The binder covers a mixed surface on HypA, a hydrogenase maturation factor from the PVC group of bacteria. An N-terminal helix lies beside strand residues there, and a short helical stretch and several loops complete the patch.

Target sequence: MHEMSIAIEIVHQAERIAREHQASRVDEIEVEVGVMQQVVHEALHLAFEAAVEQTWLQGVKLRITEEPLAAICDDCQNTFTPQIDCFVCPRCGQANARITAGDQILLKSMVCQTPEETAES

The binder is a nanobody, numbered sequentially rather than by an antibody scheme.

Starting sequence: QVQLVESGGALVQPGGSLRLSCAASGFTVSYNSMRWYRQAPGKEREWVAGMLGFYGITSYEDSVKGRFTISRDDARNTVYLQMNSLKPEDTAVYYCNVQYLGNYWGQGTQVTVSS

Predicted starting complex, target first:
């Protein structure tokens, strides 16, 4: 369910971006997944294959990369890599940290082809 | 399909309280950082509060600390903003936000604190 929701949204964003750039084909989509998303990569690949089936995006390559956690302690300004279940600052022992990386899921890049590049040259 | 729907905005007197709701669909609230923003007339939209990912670490803009509380109900896939000790300067349209491949906003809910 979580991975299927992500896959559906990847298709939605890829279609939007492809329209904005008048792309005739999308060859590759790179998605960066923060570890806080707790995504099973194999499940996301399967969900994505299902989501693009019978669409014009069928056959597009999905590349998934993972972003590790990063945090900064608001009490002592120490930057550290927390464990997913432990946000205690290793320097001062306080649990007052902000996550600065690893909590999002981003469409990092798309490789597209446009007919306008070929038709107008 | 990602959607955010805010509700609970109203007219209140100074010192009053309101609870805003942000009902989310198309993604799981508990896996994502959820944020509240507000926009007063003639001003830019400003961040108010955030709740970070699975463990629910909260943060607040300085002017609302101690008065506002962000929370969530995972079973209802909903985020809340409890606003206490409201002041006229809290008057704004309040927006829920998530970065989930795209950047998504709700339609906003109007909070008016009459002096």
């Amino acid at each position: 369910m979580h991975e299927m929701s992500i896959a559906i949204e990847i298709v939605h964003q890829a279609e939007r971006i492809a329209r904005e750039h008048q792309a005739s084909r999308v060859d590759e989509i790179e998605v960066e997944v923060g570890v806080m998303q707790q995504v099973v990569h194999e499940a996301l690949h399967l969900a994505f294959e299902a989501a693009v089936e019978q669409t014009w995006l069928q056959g597009v390559k999905l590349r998934i990369t993972e972003e590790p956690l990063a945090a900064i302690c608001d009490d002592c300004q120490n930057t550290f890599t927390p464990q997913i279940d432990c946000f205690v600052c290793p320097r001062c022992g306080q649990a007052n940290a902000r996550i600065t990386a690893g909590d999002q899921i981003l469409l990092k890049s798309m490789v597209c082809q446009t007919p306008e590049e070929t038709a107008e040259s | 399909q990602v959607q955010l729907v805010e509700s609970g905005g109203a007219l209140v007197q100074p010192g009053g309280s309101l609870r805003l709701s942000c009902a989310a669909s198309g993604f799981t609230v508990s896996y994502n950082s959820m944020r509240w923003y507000r926009q007063a007339p003639g001003k830019e939209r400003e961040w108010v509060a955030g709740m970070l990912g699975f463990y629910g670490i909260t943060s607040y803009e300085d002017s609302v600390k101690g008065r506002f509380t962000i929370s969530r109900d995972d079973a209802r896939n909903t985020v809340y903003l409890q606003m206490n000790s409201l002041k006229p300067e809290d008057t704004a349209v309040y927006y829920c936000n998530v970065q989930y491949l795209g950047n998504y906003w709700g339609q906003g809910t109007q909070v008016t604190v009459s002096s």

All structures and effects on binding here are computational predictions, not measurements. Each candidate makes one change to the parent sequence, meaning the best design so far.

## Candidate 1: L101A

Is L101A a gain or a loss for binding? A large predicted loss. Leu101, in the binder's CDR3, lies against the target's Glu9, Ile10, Val31, Ile105, Leu106 and Leu107, and forms a backbone hydrogen bond with Ile105. With alanine the binder cannot be placed reliably, probably because a methyl group leaves this largely hydrophobic site unfilled.

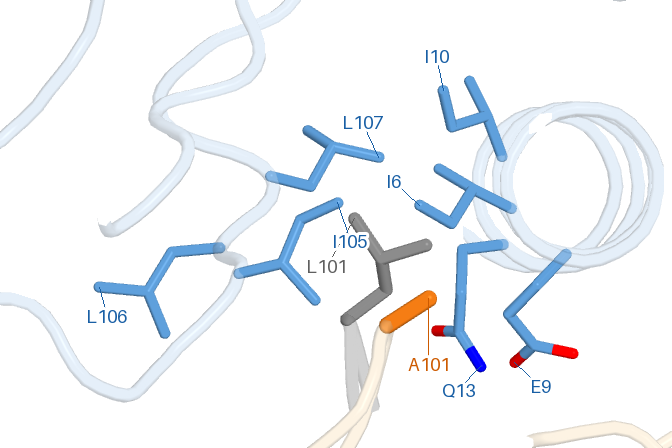
L101A laid onto the parent's pose near Ile10 and Ile105, with the old side chain gray, the new one orange and target residues blue. Only one of the repeated predictions is pictured each time, with dashes for its possible hydrogen bonds; only those that persist from model to model count as bonds in the text.

## Candidate 2: L101F

Would L101F be expected to raise or lower binding? Raise it, most likely. Phenylalanine keeps all of leucine's contacts and also reaches the target's Ile6 and Gln13, suggesting that the ring fills the site better.

Elsewhere, the binder's Arg35 gains a salt bridge to Asp103, and its Gln99 trades contact with Leu106 for a hydrogen bond to Gln104. Its Tyr31 loses a backbone hydrogen bond to Gln37, and its Leu52 leaves Asp103. L101F joins the parent sequence.

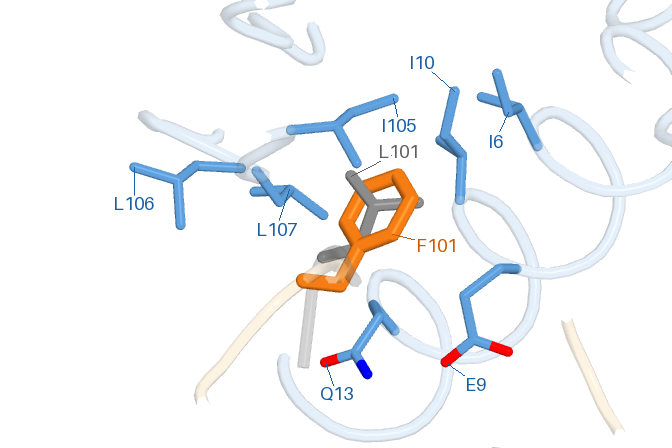
L101F among the target's Ile6, Ile10, Gln13 and Ile105.

## Candidate 3: T28Q

Does T28Q make binding tighter, looser or the same? About the same, by prediction. Thr28 in CDR1 only grazes the target's His2 and Ser5. The longer glutamine rests on His2 and hydrogen-bonds to the backbone of Met1, but contacts at a chain end may be worth little. The parent stays.

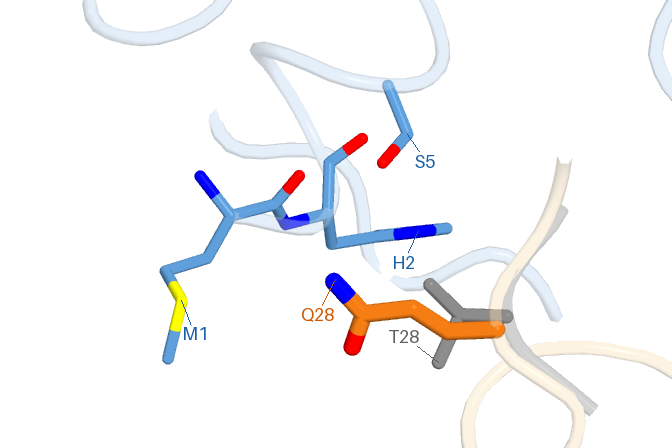
T28Q beside the target's Met1, His2 and Ser5.

## Candidate 4: Y31F

What happens to binding with Y31F? The computed binding is roughly unchanged. Tyr31 in CDR1 leans on the target's His2, and phenylalanine keeps that contact while adding Gln38. The hydroxyl appears dispensable, but the change is not kept.

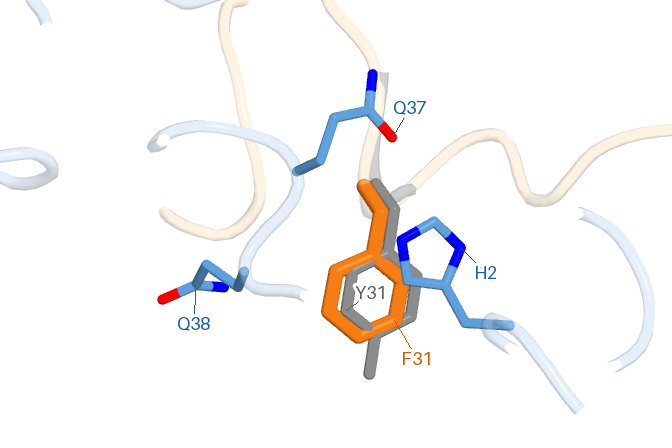
Y31F near the target's His2, Gln37 and Gln38.

## Candidate 5: F101M

Does F101M count as a gain or a loss? A heavy loss in predicted binding. The CDR3 ring spans the target's helix and strand residues, whereas methionine yields no dependable complex. Since leucine is tolerated, hydrophobicity alone seems insufficient: a flexible, unbranched chain may fit less well than a branched or flat one.

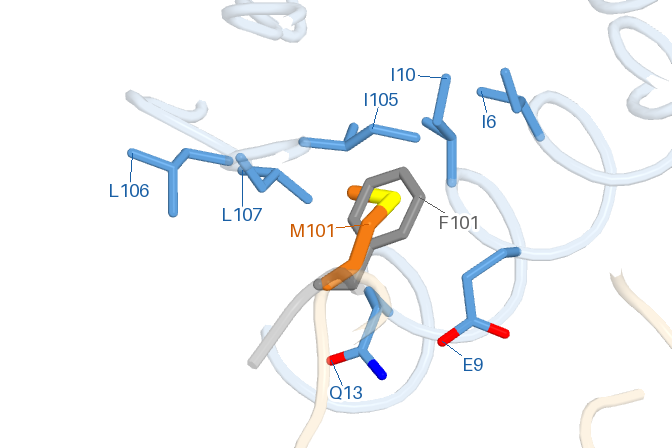
F101M among the target's Ile6, Ile10, Ile105 and Leu107.

## Candidate 6: Y100A

Relative to the parent sequence, should Y100A raise or lower binding? It is expected to lower it sharply. Tyr100 in CDR3 covers the target's Ile6, Glu9 and Ile105. Alanine removes the ring, and the binder's placement becomes uncertain, suggesting that this nonpolar contact helps anchor the loop.

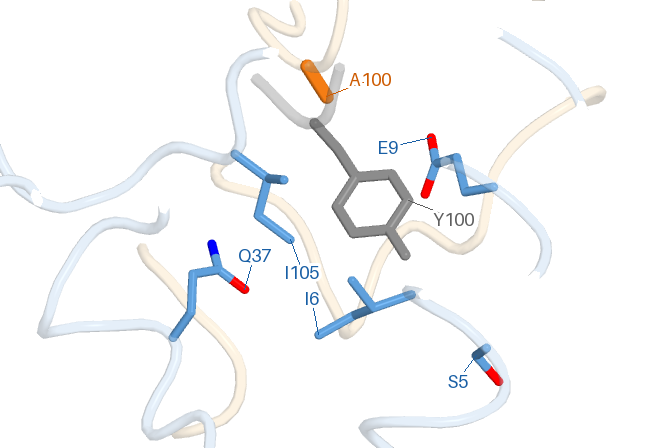
Y100A beside the target's Ile6, Glu9 and Ile105.

## Candidate 7: Y100G

What is the verdict on Y100G: tighter, looser or the same? Far looser, as modelled. Glycine leaves no side chain to lie against the target's Ile6 and Ile105, and no convincing complex emerges. It may also loosen CDR3, although the alanine result suggests that losing the ring is enough.

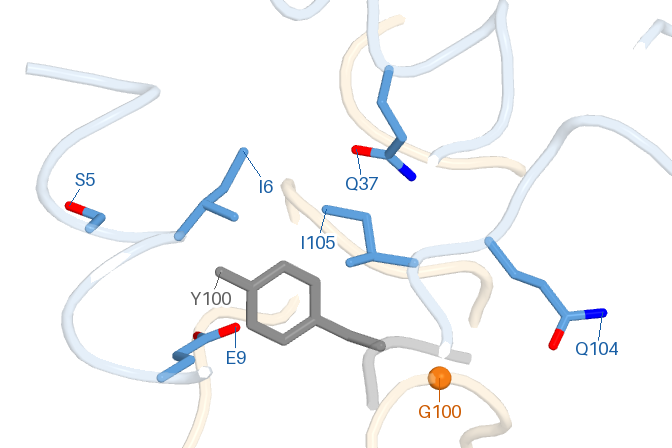
Y100G near the target's Ile6, Glu9 and Ile105.

## Candidate 8: F101G

What if we go with F101G? Predicted binding gets much weaker. The side chain that reaches the target's Ile10, Val31 and Leu107 disappears, and the binding position is no longer well defined. Glycine could in principle still make the backbone hydrogen bond to Ile105, but that is apparently not enough.

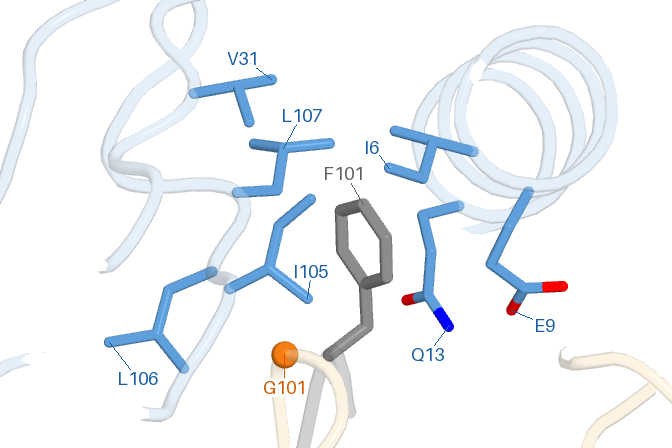
F101G laid onto the parent's pose near the target's Val31, Ile105 and Leu107.

## Candidate 9: R35D

Would you call R35D a gain or a loss? The prediction is a large loss. Arg35, at the end of CDR1, forms a salt bridge with the target's Asp103. Aspartate reverses the charge and no reliable complex is found, plausibly because an attraction has become a repulsion.

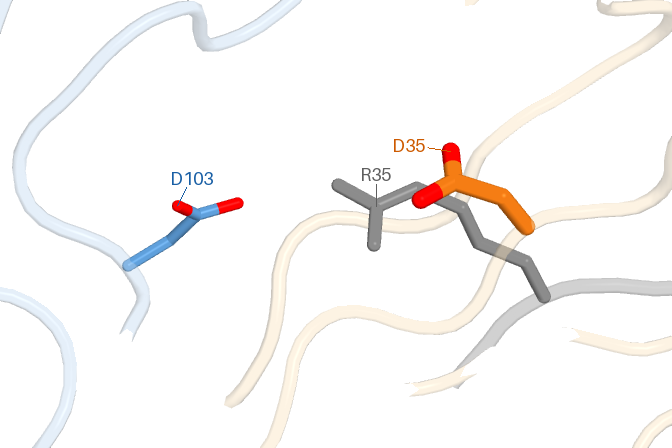
R35D with the target's Asp103.

## Candidate 10: N32L

Is N32L likely to raise or lower binding? Lower it, according to the prediction. Asn32 in CDR1 hydrogen-bonds to the target's Gln37. Leucine is similar in size but has no polar group, and it merely brushes Gln37. The binder's Asp62 also ends up near the target's Asp75, a pairing of like charges that may add to the cost.

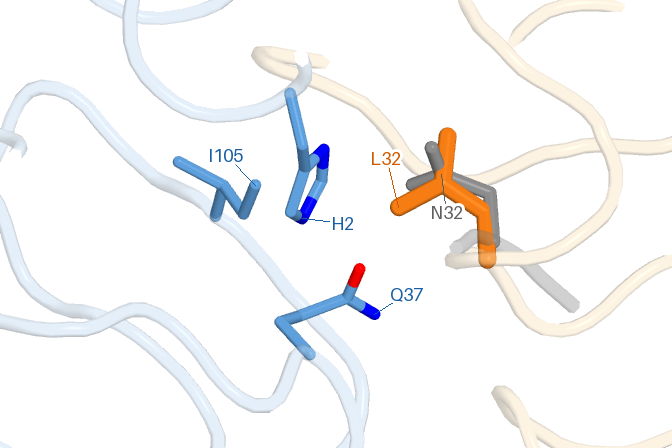
N32L near the target's His2, Gln37 and Ile105.

## Candidate 11: F101T

Tighter, looser or the same with F101T? The modelled binding is much looser. Where phenylalanine reaches across the target's Ile6, Ile10 and Leu107, threonine leaves the binder without a trustworthy position. It is probably too short and too polar for this site.

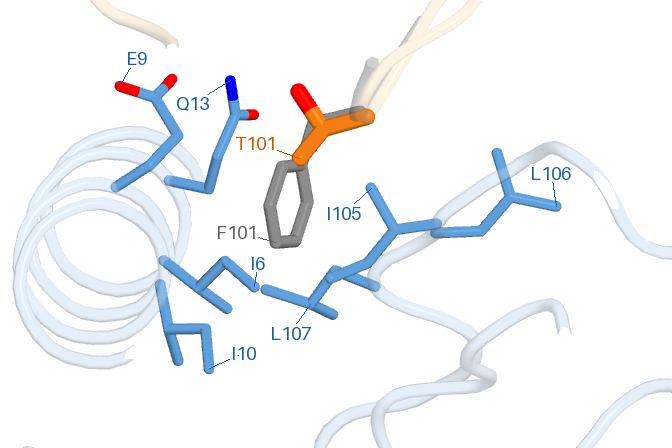
F101T laid onto the parent's pose near the target's Ile6, Ile10 and Leu107.

## Candidate 12: I57E

What does I57E do to binding? It is predicted to weaken it. Ile57 in CDR2 rests on the target's Asp85 and Phe87, while glutamate holds no lasting contact. A negative charge likely suits neither the acid nor the aromatic ring. The binder's Arg35 also loses its salt bridge, and new contacts from its Phe54 to Gln38 and Tyr104 to Glu9 do not compensate.

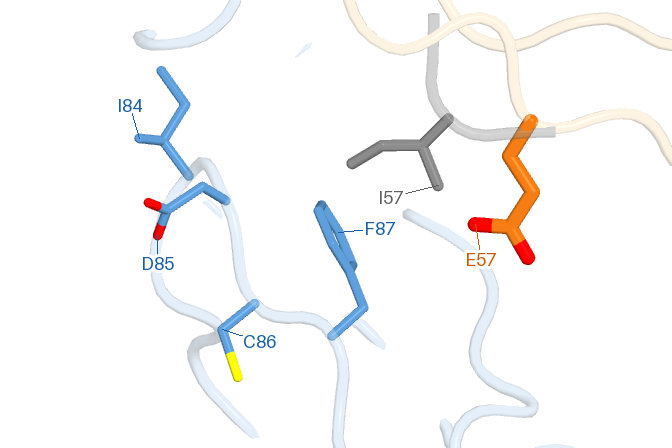
I57E beside the target's loop from Ile84 to Phe87.

## Candidate 13: Y100F

Is Y100F a gain or a loss? A predicted gain. Without its hydroxyl, the CDR3 ring still covers the target's Ile6, Glu9 and Ile105, so the local contacts do not explain the result. A less polar ring may simply suit the isoleucines.

In CDR2, Leu52 and Tyr55 now reach the target's Met36, and Phe54 meets Gln38, although the binder's Arg35 loses its salt bridge. Y100F is carried forward alongside L101F.

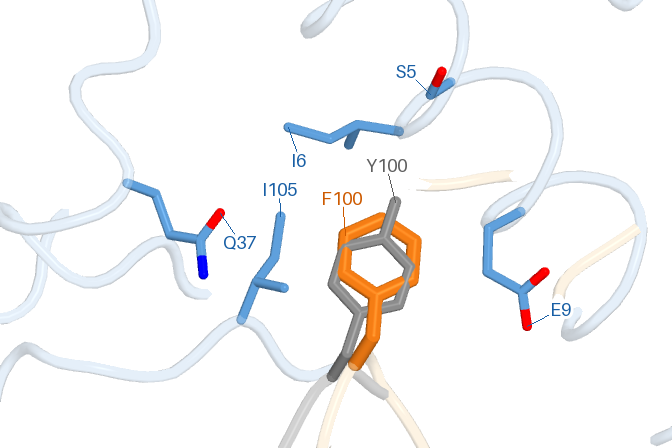
Y100F beside the target's Ile6, Glu9 and Ile105.

## Candidate 14: S33H

Would S33H be expected to raise or lower binding? Most likely raise it. In the parent, Ser33 of CDR1 hardly reaches the target's Met36 and Asp103. The longer histidine hydrogen-bonds to Asp103, and the binder's Arg35 regains its salt bridge there, so the benefit may come from engaging this acid with both side chains.

In CDR2, Ile57 gains contact with Asp85, while Phe54 leaves Gln38 and Tyr55 leaves Met36 and Phe87. S33H joins the parent sequence.

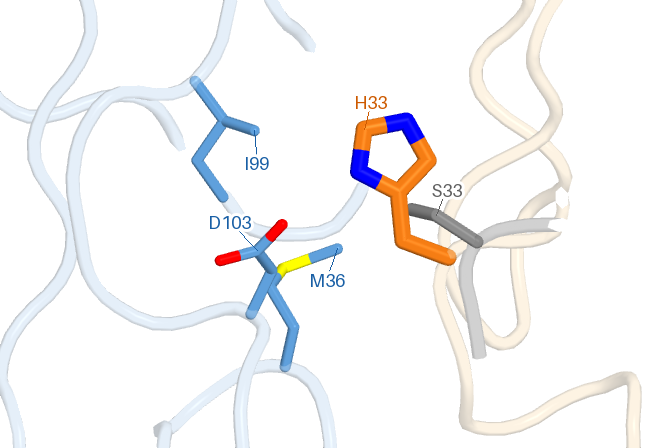
S33H near the target's Met36, Ile99 and Asp103.

## Candidate 15: G26N

Does G26N leave binding tighter, looser or the same? Much the same, in the prediction. At this CDR1 position, glycine and asparagine both just skim the target's Ser5, so the added amide seems to have little to do. The parent is retained.

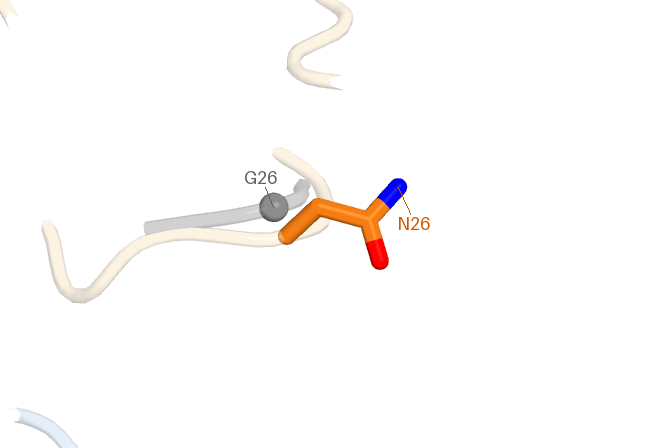
G26N, with no target residue close enough to be drawn.

## Candidate 16: N32H

What happens if we choose N32H? Computed binding gets far weaker. The hydrogen bond from the binder's Asn32 to the target's Gln37 is lost, and histidine makes only glancing contact with His2 and Gln37. Histidine can form hydrogen bonds, so this result and N32L together suggest a need for asparagine's particular shape and polarity.

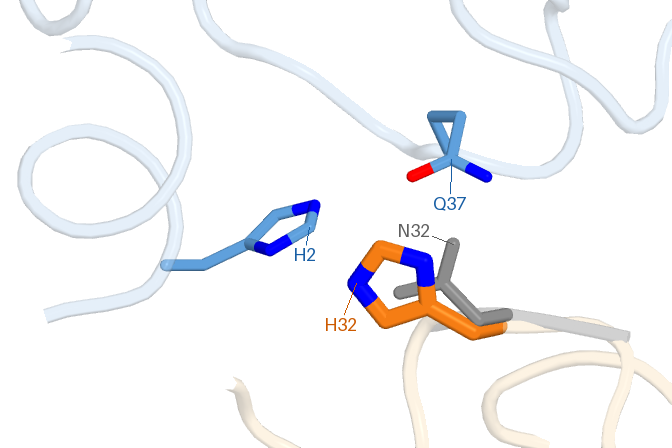
N32H beside the target's His2 and Gln37.

## Candidate 17: Y55R

Should we expect a gain or a loss from Y55R? A large loss is predicted. Tyr55 in CDR2 lies on the target's Ile84 and Asp85. Arginine could in principle pair with that aspartate, yet it settles on nothing. The binder also loses the contacts from Leu52 to Phe87 and Ile57 to Asp85, along with the Arg35 salt bridge. The ring probably helps seat the whole loop.

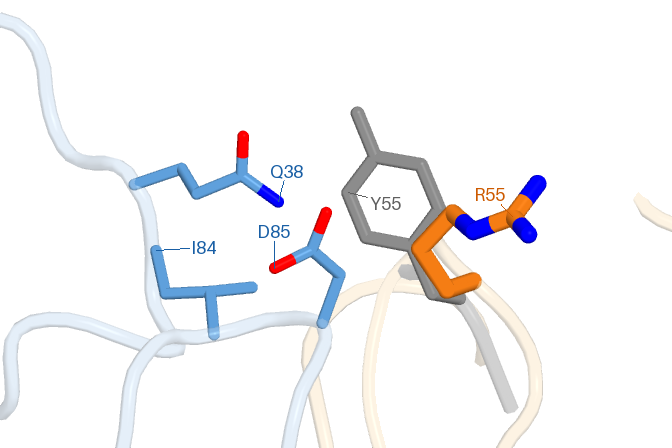
Y55R near the target's Gln38, Ile84 and Asp85.

## Candidate 18: F100A

Compared with the parent sequence, would F100A raise or lower binding? It is predicted to lower it greatly. Removing the CDR3 ring from the target's Ile6, Glu9 and Ile105 again leaves no credible complex. Even with His33 in place, the binder seems to depend on bulk here.

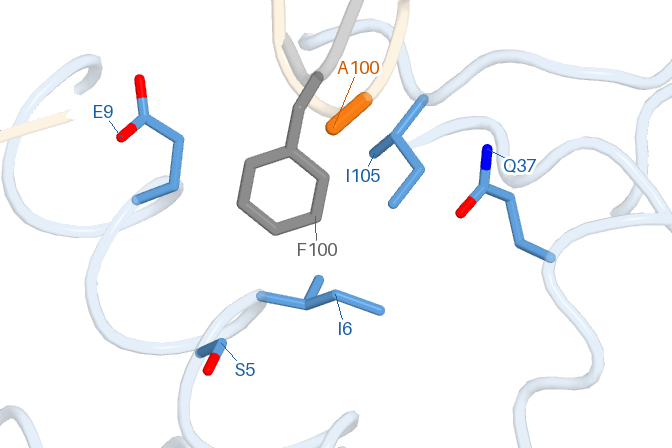
F100A beside the target's Ile6, Glu9 and Ile105.

## What the target wants

The best design combines L101F, Y100F and S33H. It has a confidently modelled interface and is predicted to bind far better than the starting nanobody.

Final sequence: QVQLVESGGALVQPGGSLRLSCAASGFTVSYNHMRWYRQAPGKEREWVAGMLGFYGITSYEDSVKGRFTISRDDARNTVYLQMNSLKPEDTAVYYCNVQFFGNYWGQGTQVTVSS

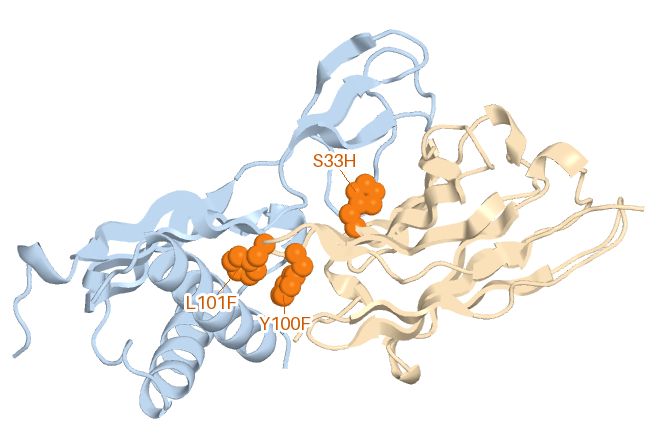
The final complex, with the target pale blue, the binder pale orange and the changed side chains as orange spheres.

The predictions favor two aromatic anchors in CDR3. Binder position 101 does best with phenylalanine, set among the target's Ile6, Ile10, Val31, Ile105 and Leu107. Leucine is workable there, but methionine, threonine, alanine and glycine fare badly. Position 100 favors a ring over the target's Ile6 and Ile105, with phenylalanine ahead of tyrosine.

In CDR1 they favor matched polar groups: His33 and Arg35 for the target's Asp103, and Asn32 for its Gln37. In CDR2 they favor keeping Tyr55 and Ile57 against the target's loop from Ile84 to Phe87. The changes tried at binder positions 26, 28 and 31 make little predicted difference.

The changes to avoid, by these predictions, are small side chains at either anchor, an acid at 35 or 57, arginine at 55, and leucine or histidine in place of Asn32.